User: What surface does this 80-residue minibinder cover on its target, a DUF4843 domain-containing protein from Bacteroidota?

Target: MKFLSYTTILFLAAVLLTACNKDPHTPKGVLDLDHHYYAIFFPNNNTAITATRSQAALVKLPVQFYSTFTRPYDAVCKYAVTTFGVTPPAVRGVDYDVVDKNGTVLTPVSDSSFQLIFPGAVQAMDTIYLKMLNNTMPGARKFEVHILENITPEFTVDKFSTAFRRPITIN

Starting binder: DEFVEKLQNLLPQMVEVTGGDVERIKNYIRILALKHYISNGYTVEEVDIEFEVVDGEQRFKVIVHFMDGTEEVFYLDVNQ

Co-folded model of the target and the binder:
């Protein structure tokens, strides 16, 4: 193949000029998604669930992670357990534990949250796991799992108000 | 309606920034649809997106499933 014929150079320059002629005003809707991801419970709702304190099976809370690009960093979705506004409160370590898929108890990170890691910020589904501890004290106990917004210098993982919480009753 | 027109106007940029990667374009549409419906008070169960080629015309069929069992269906045309 002839390298750099005059016609080939003119076509390459024209293609490069066309590529450089993209609209100088990027629509704000697409820019808002640059390094900006979303984590959502699946199903996409805030519906409460019930668990049995003596159950051997882990409680599973699927989470969808939405992304547009593969990145050289891992994205981190944060979540927390809370009893704010619920009565009677479940106690972590007494009524339930937050665990990994193998049942290994997780320790919260420095801000009292837990993490789901999405390698390369690739769109995926992951799962939050809870282990019921069969507390023998009578009476149902309640708590909630909340997906938290995670804002870092490199990325944001955001949440949706209609699919960020799972209220849980332990009977 | 107004939202769909905005999406239609953004589609060329989605194509450009993704290099025409259909699955990445679907992800843009899904995220923008979720943001729109959630900000308008809907409870979304799922957003299904199908890429179709009919008589040489490329389009995305978007199906937004709401928790009340209703859905909205709209199309975004790829003008090439």
């Amino acid at each position: 193949m002839k390298f750099l014929s005059y016609t080939t150079i003119l076509f390459l320059a024209a293609v490069l000029l066309t590529a450089c002629n993209k609209d100088p005003h990027t629509p704000k809707g697409v820019l808002d998604l640059d390094h900006h991801y979303y984590a959502i419970f699946f199903p996409n709702n805030n519906t409460a669930i019930t668990a049995t304190r003596s159950q051997a099976a882990l409680v599973k809370l699927p989470v969808q992670f939405y992304s547009t690009f593969t990145r050289p960093y891992d994205a981190v979705c944060k979540y927390a357990v809370t009893t704010f506004g619920v009565t009677p409160p479940a106690v972590r370590g007494v009524d339930y534990d937050v665990v990994d898929k193998n049942g290994t108890v997780l320790t919260p990170v420095s801000d009292s949250s837990f993490q789901l890691i999405f390698p390369g910020a690739v769109q995926a589904m992951d799962t939050i796991y809870l282990k019921m501890l069969n507390n023998t004290m009578p009476g149902a106990r309640k708590f909630e799992v909340h997906i938290l917004e995670n804002i870092t210098p490199e990325f944001t993982v955001d949440k949706f108000s209609t699919a960020f919480r799972r209220p849980i009753t332990i009977n | 309606d107004e939202f769909v027109e905005k999406l239609q106007n953004l589609l060329p940029q989605m194509v450009e920034v993704t290099g025409g990667d259909v699955e990445r374009i679907k992800n843009y549409i899904r995220i923008l649809a979720l943001k729109h419906y959630i900000s308008n008070g809907y409870t979304v169960e799922e957003v299904d997106i199908e890429f179709e080629v009919v008589d040489g015309e490329q389009r995305f069929k978007v199906i937004v499933h709401f928790m009340d069992g209703t859905e909205e269906v709209f199309y975004l045309d790829v003008n090439q």

Reply: It covers a largely nonpolar patch. The binder's first helix lies against target P27 and V30, and its second runs across target L33, Y38, Y66, F69 and F160. The structures and all effects on binding described here are computed, not measured.

User: What do L34K and K35R do together?

Reply: In the second helix, L34 touches target Y66 and F160, and K35 touches target Y38 and F160. The pair is expected to reduce affinity sharply. No reliable binding arrangement emerges. Added charge beside aromatic rings may be costly, though neither replacement is isolated.

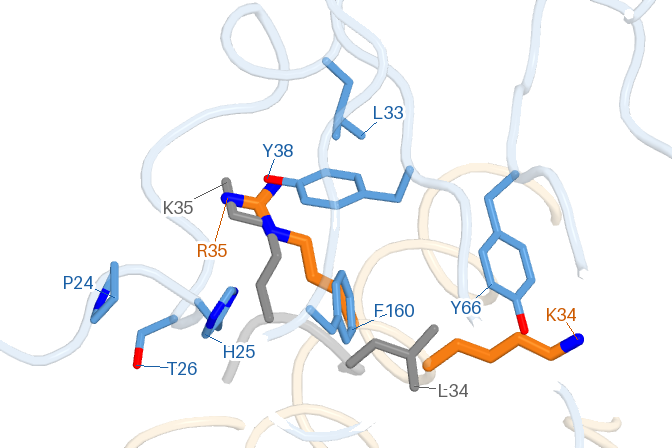
L34K and K35R near target Y38, Y66 and F160, with old side chains gray, new ones orange and target residues blue. Each close-up shows one of several predicted models, with close polar atoms joined by dashes; the description keeps to bonds found in a majority of the models.

User: What about Q13I with T43R?

Reply: Q13, in the first helix, rests on target T26, P27 and V30, while loop residue T43 grazes target N44, N45 and T162. A large reduction in affinity is expected. The binder cannot be placed with confidence, so contacts offer no explanation.

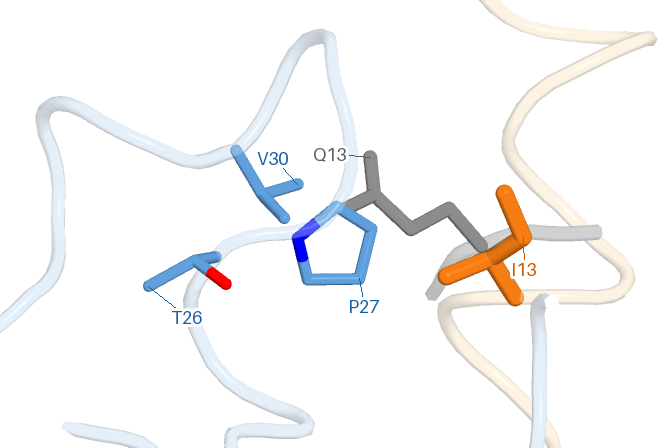
Q13I beside target T26, P27 and V30.

User: And Y28F with T43Y?

Reply: Y28, in the second helix, sits among target V30, L33, T68 and F69, and T43 is at the interface's edge. This variant is expected to reduce affinity. Its placement is uncertain; either the missing hydroxyl or the bulkier loop residue could be responsible.

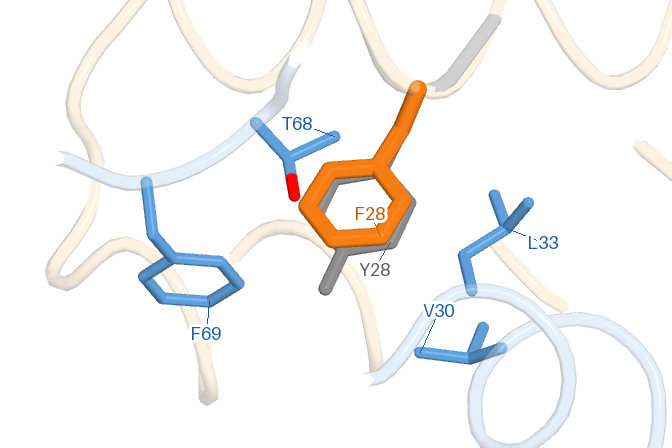
Y28F overlaid on the earlier pose, with target V30, L33, T68 and F69.

User: What does V53E do alone?

Reply: V53, on the first strand, has no lasting target contact. The replacement is expected to enhance affinity, making this the best design so far. E53 also stays clear, but binder N27 gains a hydrogen bond to the backbone of target T68, which binder I31 now touches. The effect is presumably indirect.

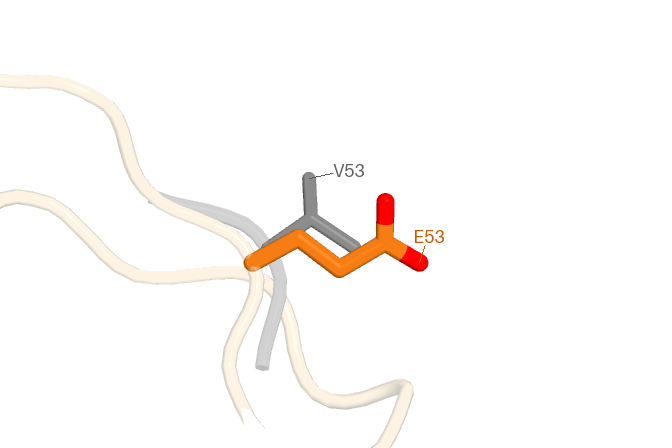
V53E, with the old binder overlaid on the new pose and no target residue close enough to draw.

User: Keeping E53, what if Q13F and L34V are added?

Reply: Q13 now only brushes target G29 and V30, and L34 leans on target Y66. Affinity is expected to be greatly enhanced, and both replacements join the best design so far. F13 covers target P27, V30 and L31, V34 retains target Y66, and binder F3, K6 and L10 reach target H25. Broader packing by the first helix may explain this, though the credit cannot be divided.

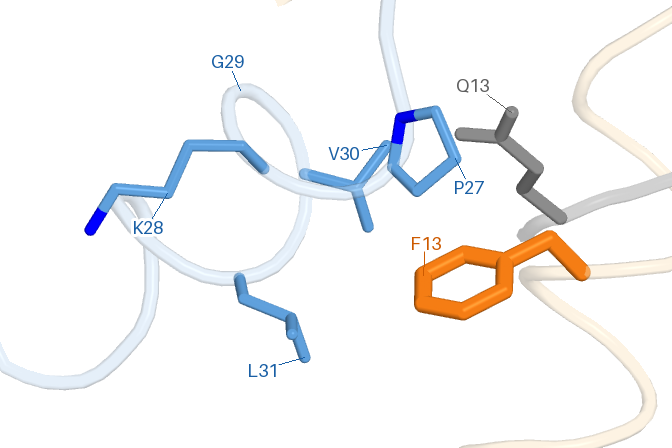
Q13F beside target P27, V30 and L31.

User: How do I31Y and I38D fare on that design?

Reply: Both lie in the second helix, I31 against target L33, Y38, Y66, S67 and T68, and I38 against target I40, N44 and F160. They are expected to reduce affinity severely. No dependable complex is predicted. Tyrosine may crowd a snug site, and aspartate may be hard to bury.

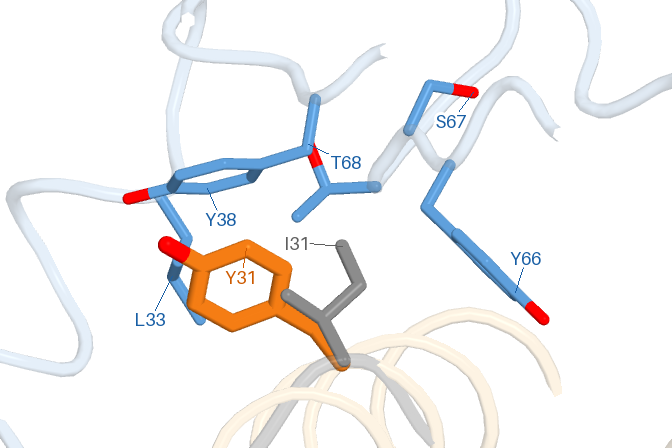
I31Y overlaid on the earlier pose, with target L33, Y38 and Y66.

User: What about R24P with Y28N?

Reply: R24, in the second helix, lies on target F69. Y28 now supplements its packing with a hydrogen bond to target D34. Expected affinity falls steeply. The binder's position is unresolved; proline could distort the helix, and asparagine cannot fill a ring's space.

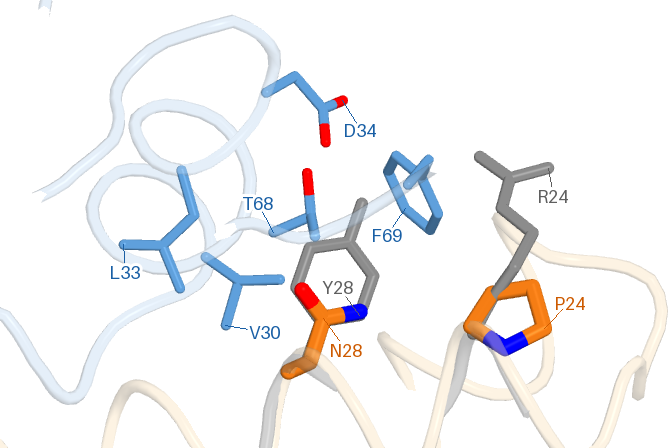
R24P and Y28N overlaid on the earlier pose, with target L33, D34 and F69.

User: And R24Q with V44T?

Reply: R24 touches target F69, while loop residue V44 makes backbone hydrogen bonds with target N44 and Q64. Much lower affinity is expected. Q24 retains its contact, but T44 bonds only to target N44. Binder Y28 loses its bond to target D34, and binder L32 leaves target P24. A loosened loop attachment may contribute.

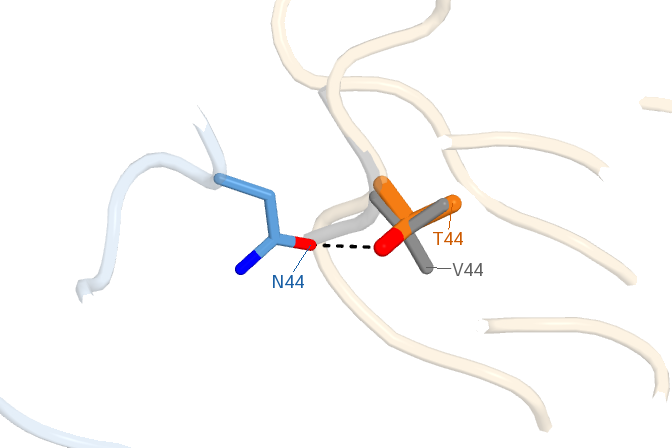
V44T beside target N44, with the old binder overlaid on the new pose.

User: What happens with F3S and I38Q?

Reply: F3, in the first helix, meets target H25, and I38 meets target I40, N44 and F160. This pair is expected to reduce affinity greatly. No convincing fit appears, perhaps because both replacements trade nonpolar packing for groups that prefer water.

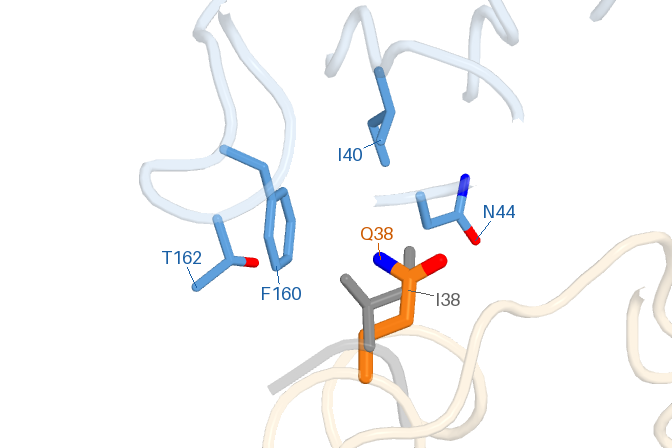
I38Q overlaid on the earlier pose, with target I40, N44 and F160.

User: And I38P by itself?

Reply: It removes that same isoleucine from target I40, N44 and F160. On its own, it is expected to reduce affinity sharply. The binder has no reliable placement. Proline lacks a backbone amide hydrogen and probably disturbs the helix as well as the packing.

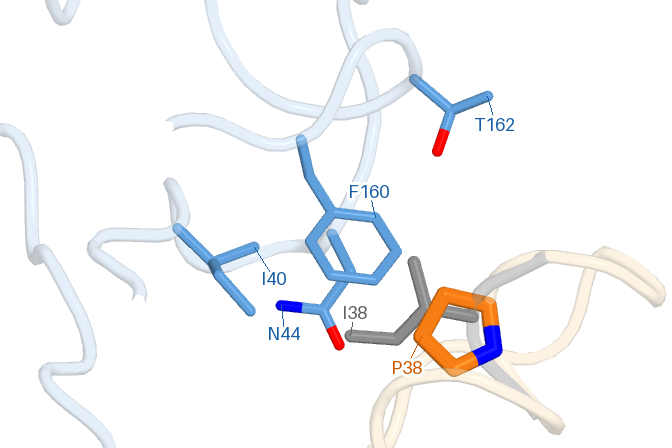
I38P overlaid on the earlier pose, with target I40, N44 and F160.

User: What does M67K do?

Reply: M67, in a binder loop, nestles against target F42 and P43. A large loss of affinity is expected. The resulting complex is uncertain, but a charged lysine tip plausibly suits those nonpolar rings much less than methionine does.

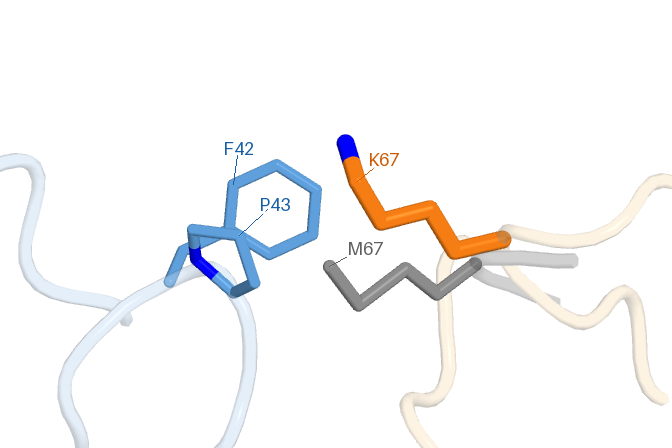
M67K beside target F42 and P43.

User: How about R24L with I31D?

Reply: R24 touches target F69, and I31 occupies the site lined by target L33, Y38 and Y66. The variant is expected to reduce affinity severely. It finds no trustworthy pose. Burying aspartate is the likelier problem chemically, although leucine's part is not isolated.

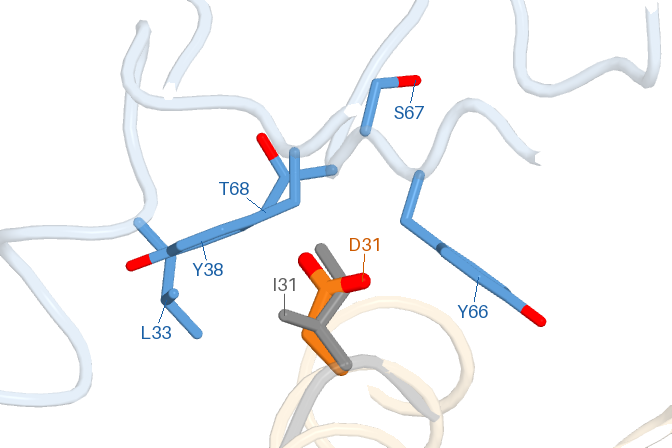
I31D overlaid on the earlier pose, with target L33, Y38 and Y66.

User: What about F13E with S39G?

Reply: F13 covers target P27, V30 and L31, while S39, in the second helix, skims target F160. Expected affinity is essentially unchanged, and neither replacement is kept. The binder shifts: E13 touches target V30 and hydrogen-bonds to its backbone, G39 has no steady contact, and packing on target H25 disappears. New contacts, including a salt bridge from binder R24 to target D34, may compensate.

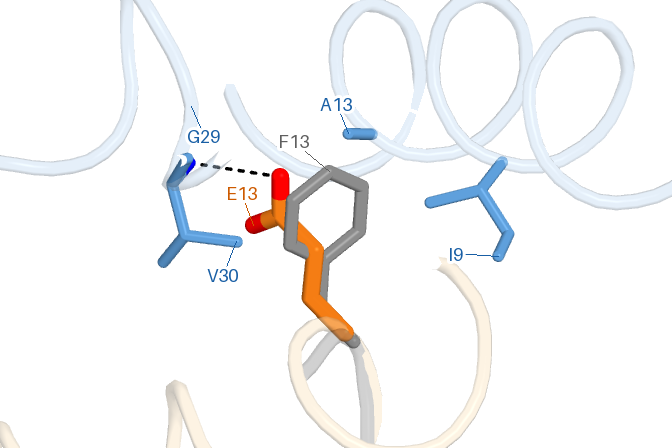
F13E near target G29 and V30, with the old binder overlaid on the new pose.

User: And K6Y with V34L?

Reply: K6, in the first helix, forms a salt bridge with target D23 and touches target H25; V34 meets target Y66. Affinity is expected to drop substantially. In a shifted pose, Y6 has no steady partner, L34 retains target Y66, and binder Y28 loses target D34 and T68. Both the lost charge pair and the longer leucine could matter.

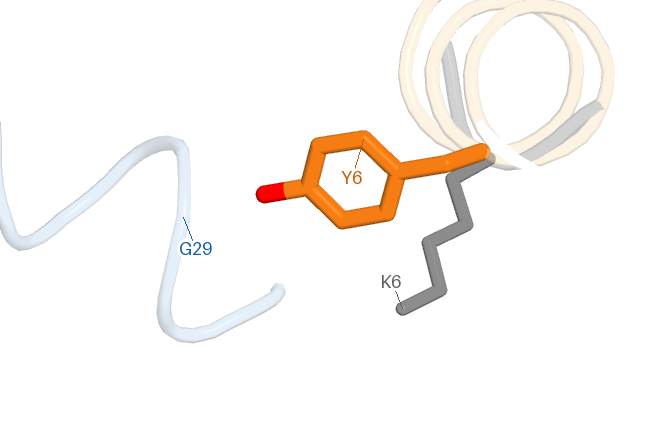
K6Y near target G29, with the old binder overlaid on the new pose.

User: What do Y28F and S39D do?

Reply: Y28 lies among target V30, L33, T68 and F69 and bonds to target D34, while S39 grazes target F160. Together the replacements are expected to reduce affinity greatly. No clear arrangement emerges. Both variants carrying F28 fare worse, suggesting that the hydroxyl helps, but each includes another replacement.

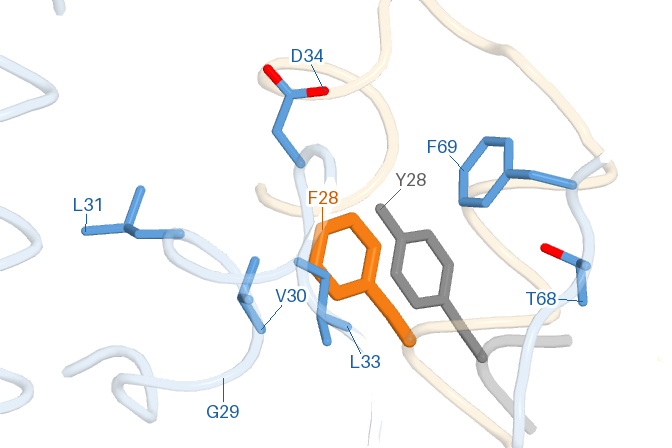
Y28F among target V30, L33, D34, T68 and F69.

User: How do L32W and E45M fare?

Reply: L32, in the second helix, touches target P24 and L33, and E45, on the first strand, touches target F42. Expected affinity is much reduced. W32 keeps only target L33, and M45 stays on target F42. Although binder R24 gains a salt bridge, binder F3 and L10 lose contacts, so tryptophan's bulk may displace the first helix.

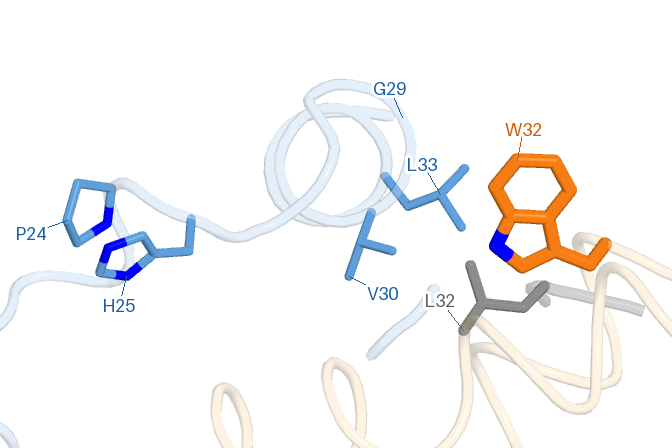
L32W near target P24, H25 and L33.

User: What about R24I with I38V?

Reply: R24 lies on target F69, and I38 on target I40, N44 and F160. This variant is expected to enhance affinity and becomes the best design so far. I24 retains target F69, V38 loses target I40, and binder Y28 loses its bond to target D34. The contacts do not explain the gain, though isoleucine may suit the aromatic ring better than arginine.

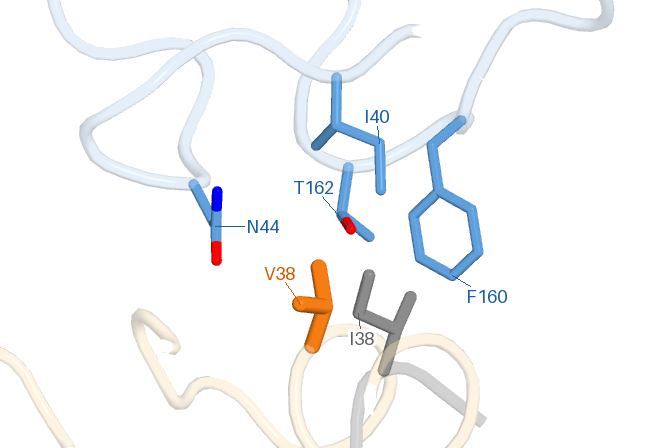
I38V beside target I40, N44 and F160.

User: From there, what do F13A and V38I do?

Reply: F13 now touches only target P27, and V38 touches target N44 and F160. Enhanced affinity is expected, so both replacements are kept. The binder shifts, with A13 meeting target P27 and V30, and I38 regaining target I40. A closer-seated first helix or the restored methyl group could account for it.

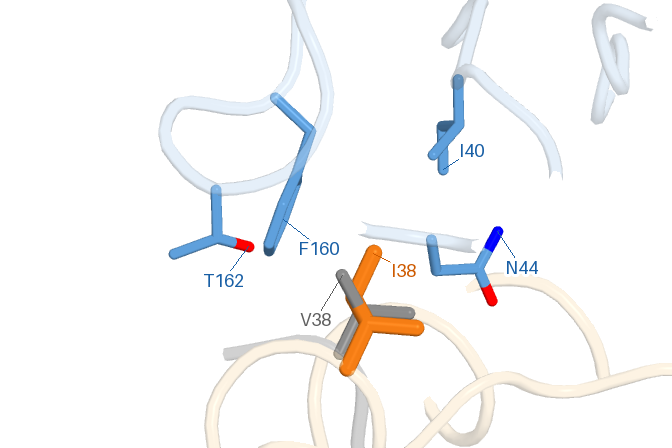
V38I beside target I40, N44 and F160.

User: Which design is best overall?

Reply: That last variant, which differs from the start by Q13A, R24I, L34V and V53E. Its interface is confidently predicted, and its expected affinity is far higher than the starting binder's.

Final binder: DEFVEKLQNLLPAMVEVTGGDVEIIKNYIRILAVKHYISNGYTVEEVDIEFEEVDGEQRFKVIVHFMDGTEEVFYLDVNQ

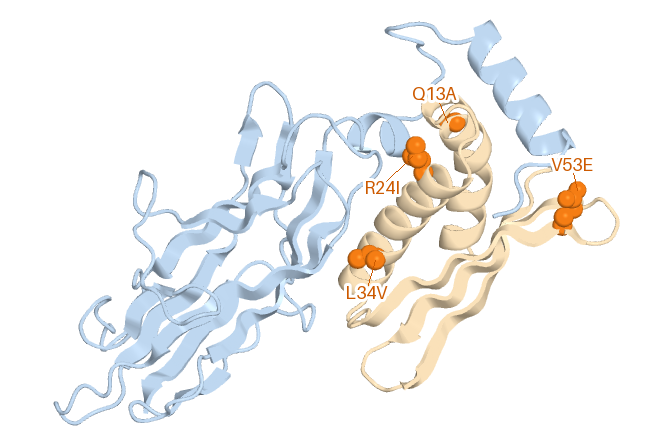
The whole final complex, with the target pale blue, the binder pale orange and side chains that differ from the start as orange spheres.

User: What does this target want from a binder?

Reply: The predictions favor a mostly nonpolar face on the second helix: I24 on target F69, Y28 among target V30, L33 and F69, I31 and V34 against target Y66, L32 on target L33, and I38 reaching target I40 and F160. Around it, binder N27 and K35 hydrogen-bond to target T68 and Y38 respectively, the binder's T43 and V44 hold target N44, and binder M67 covers target F42 and P43. On the first helix, L10, A13 and V17 cover target V30, with position 13 accepting quite different side chains.

The predictions most directly disfavor proline at binder position 38 and lysine at 67. Paired replacements suggest, less firmly, avoiding charge at binder positions 31, 34 and 38, large rings at 31 and 32, changes at 43 and 44, and loss of the tyrosine at 28.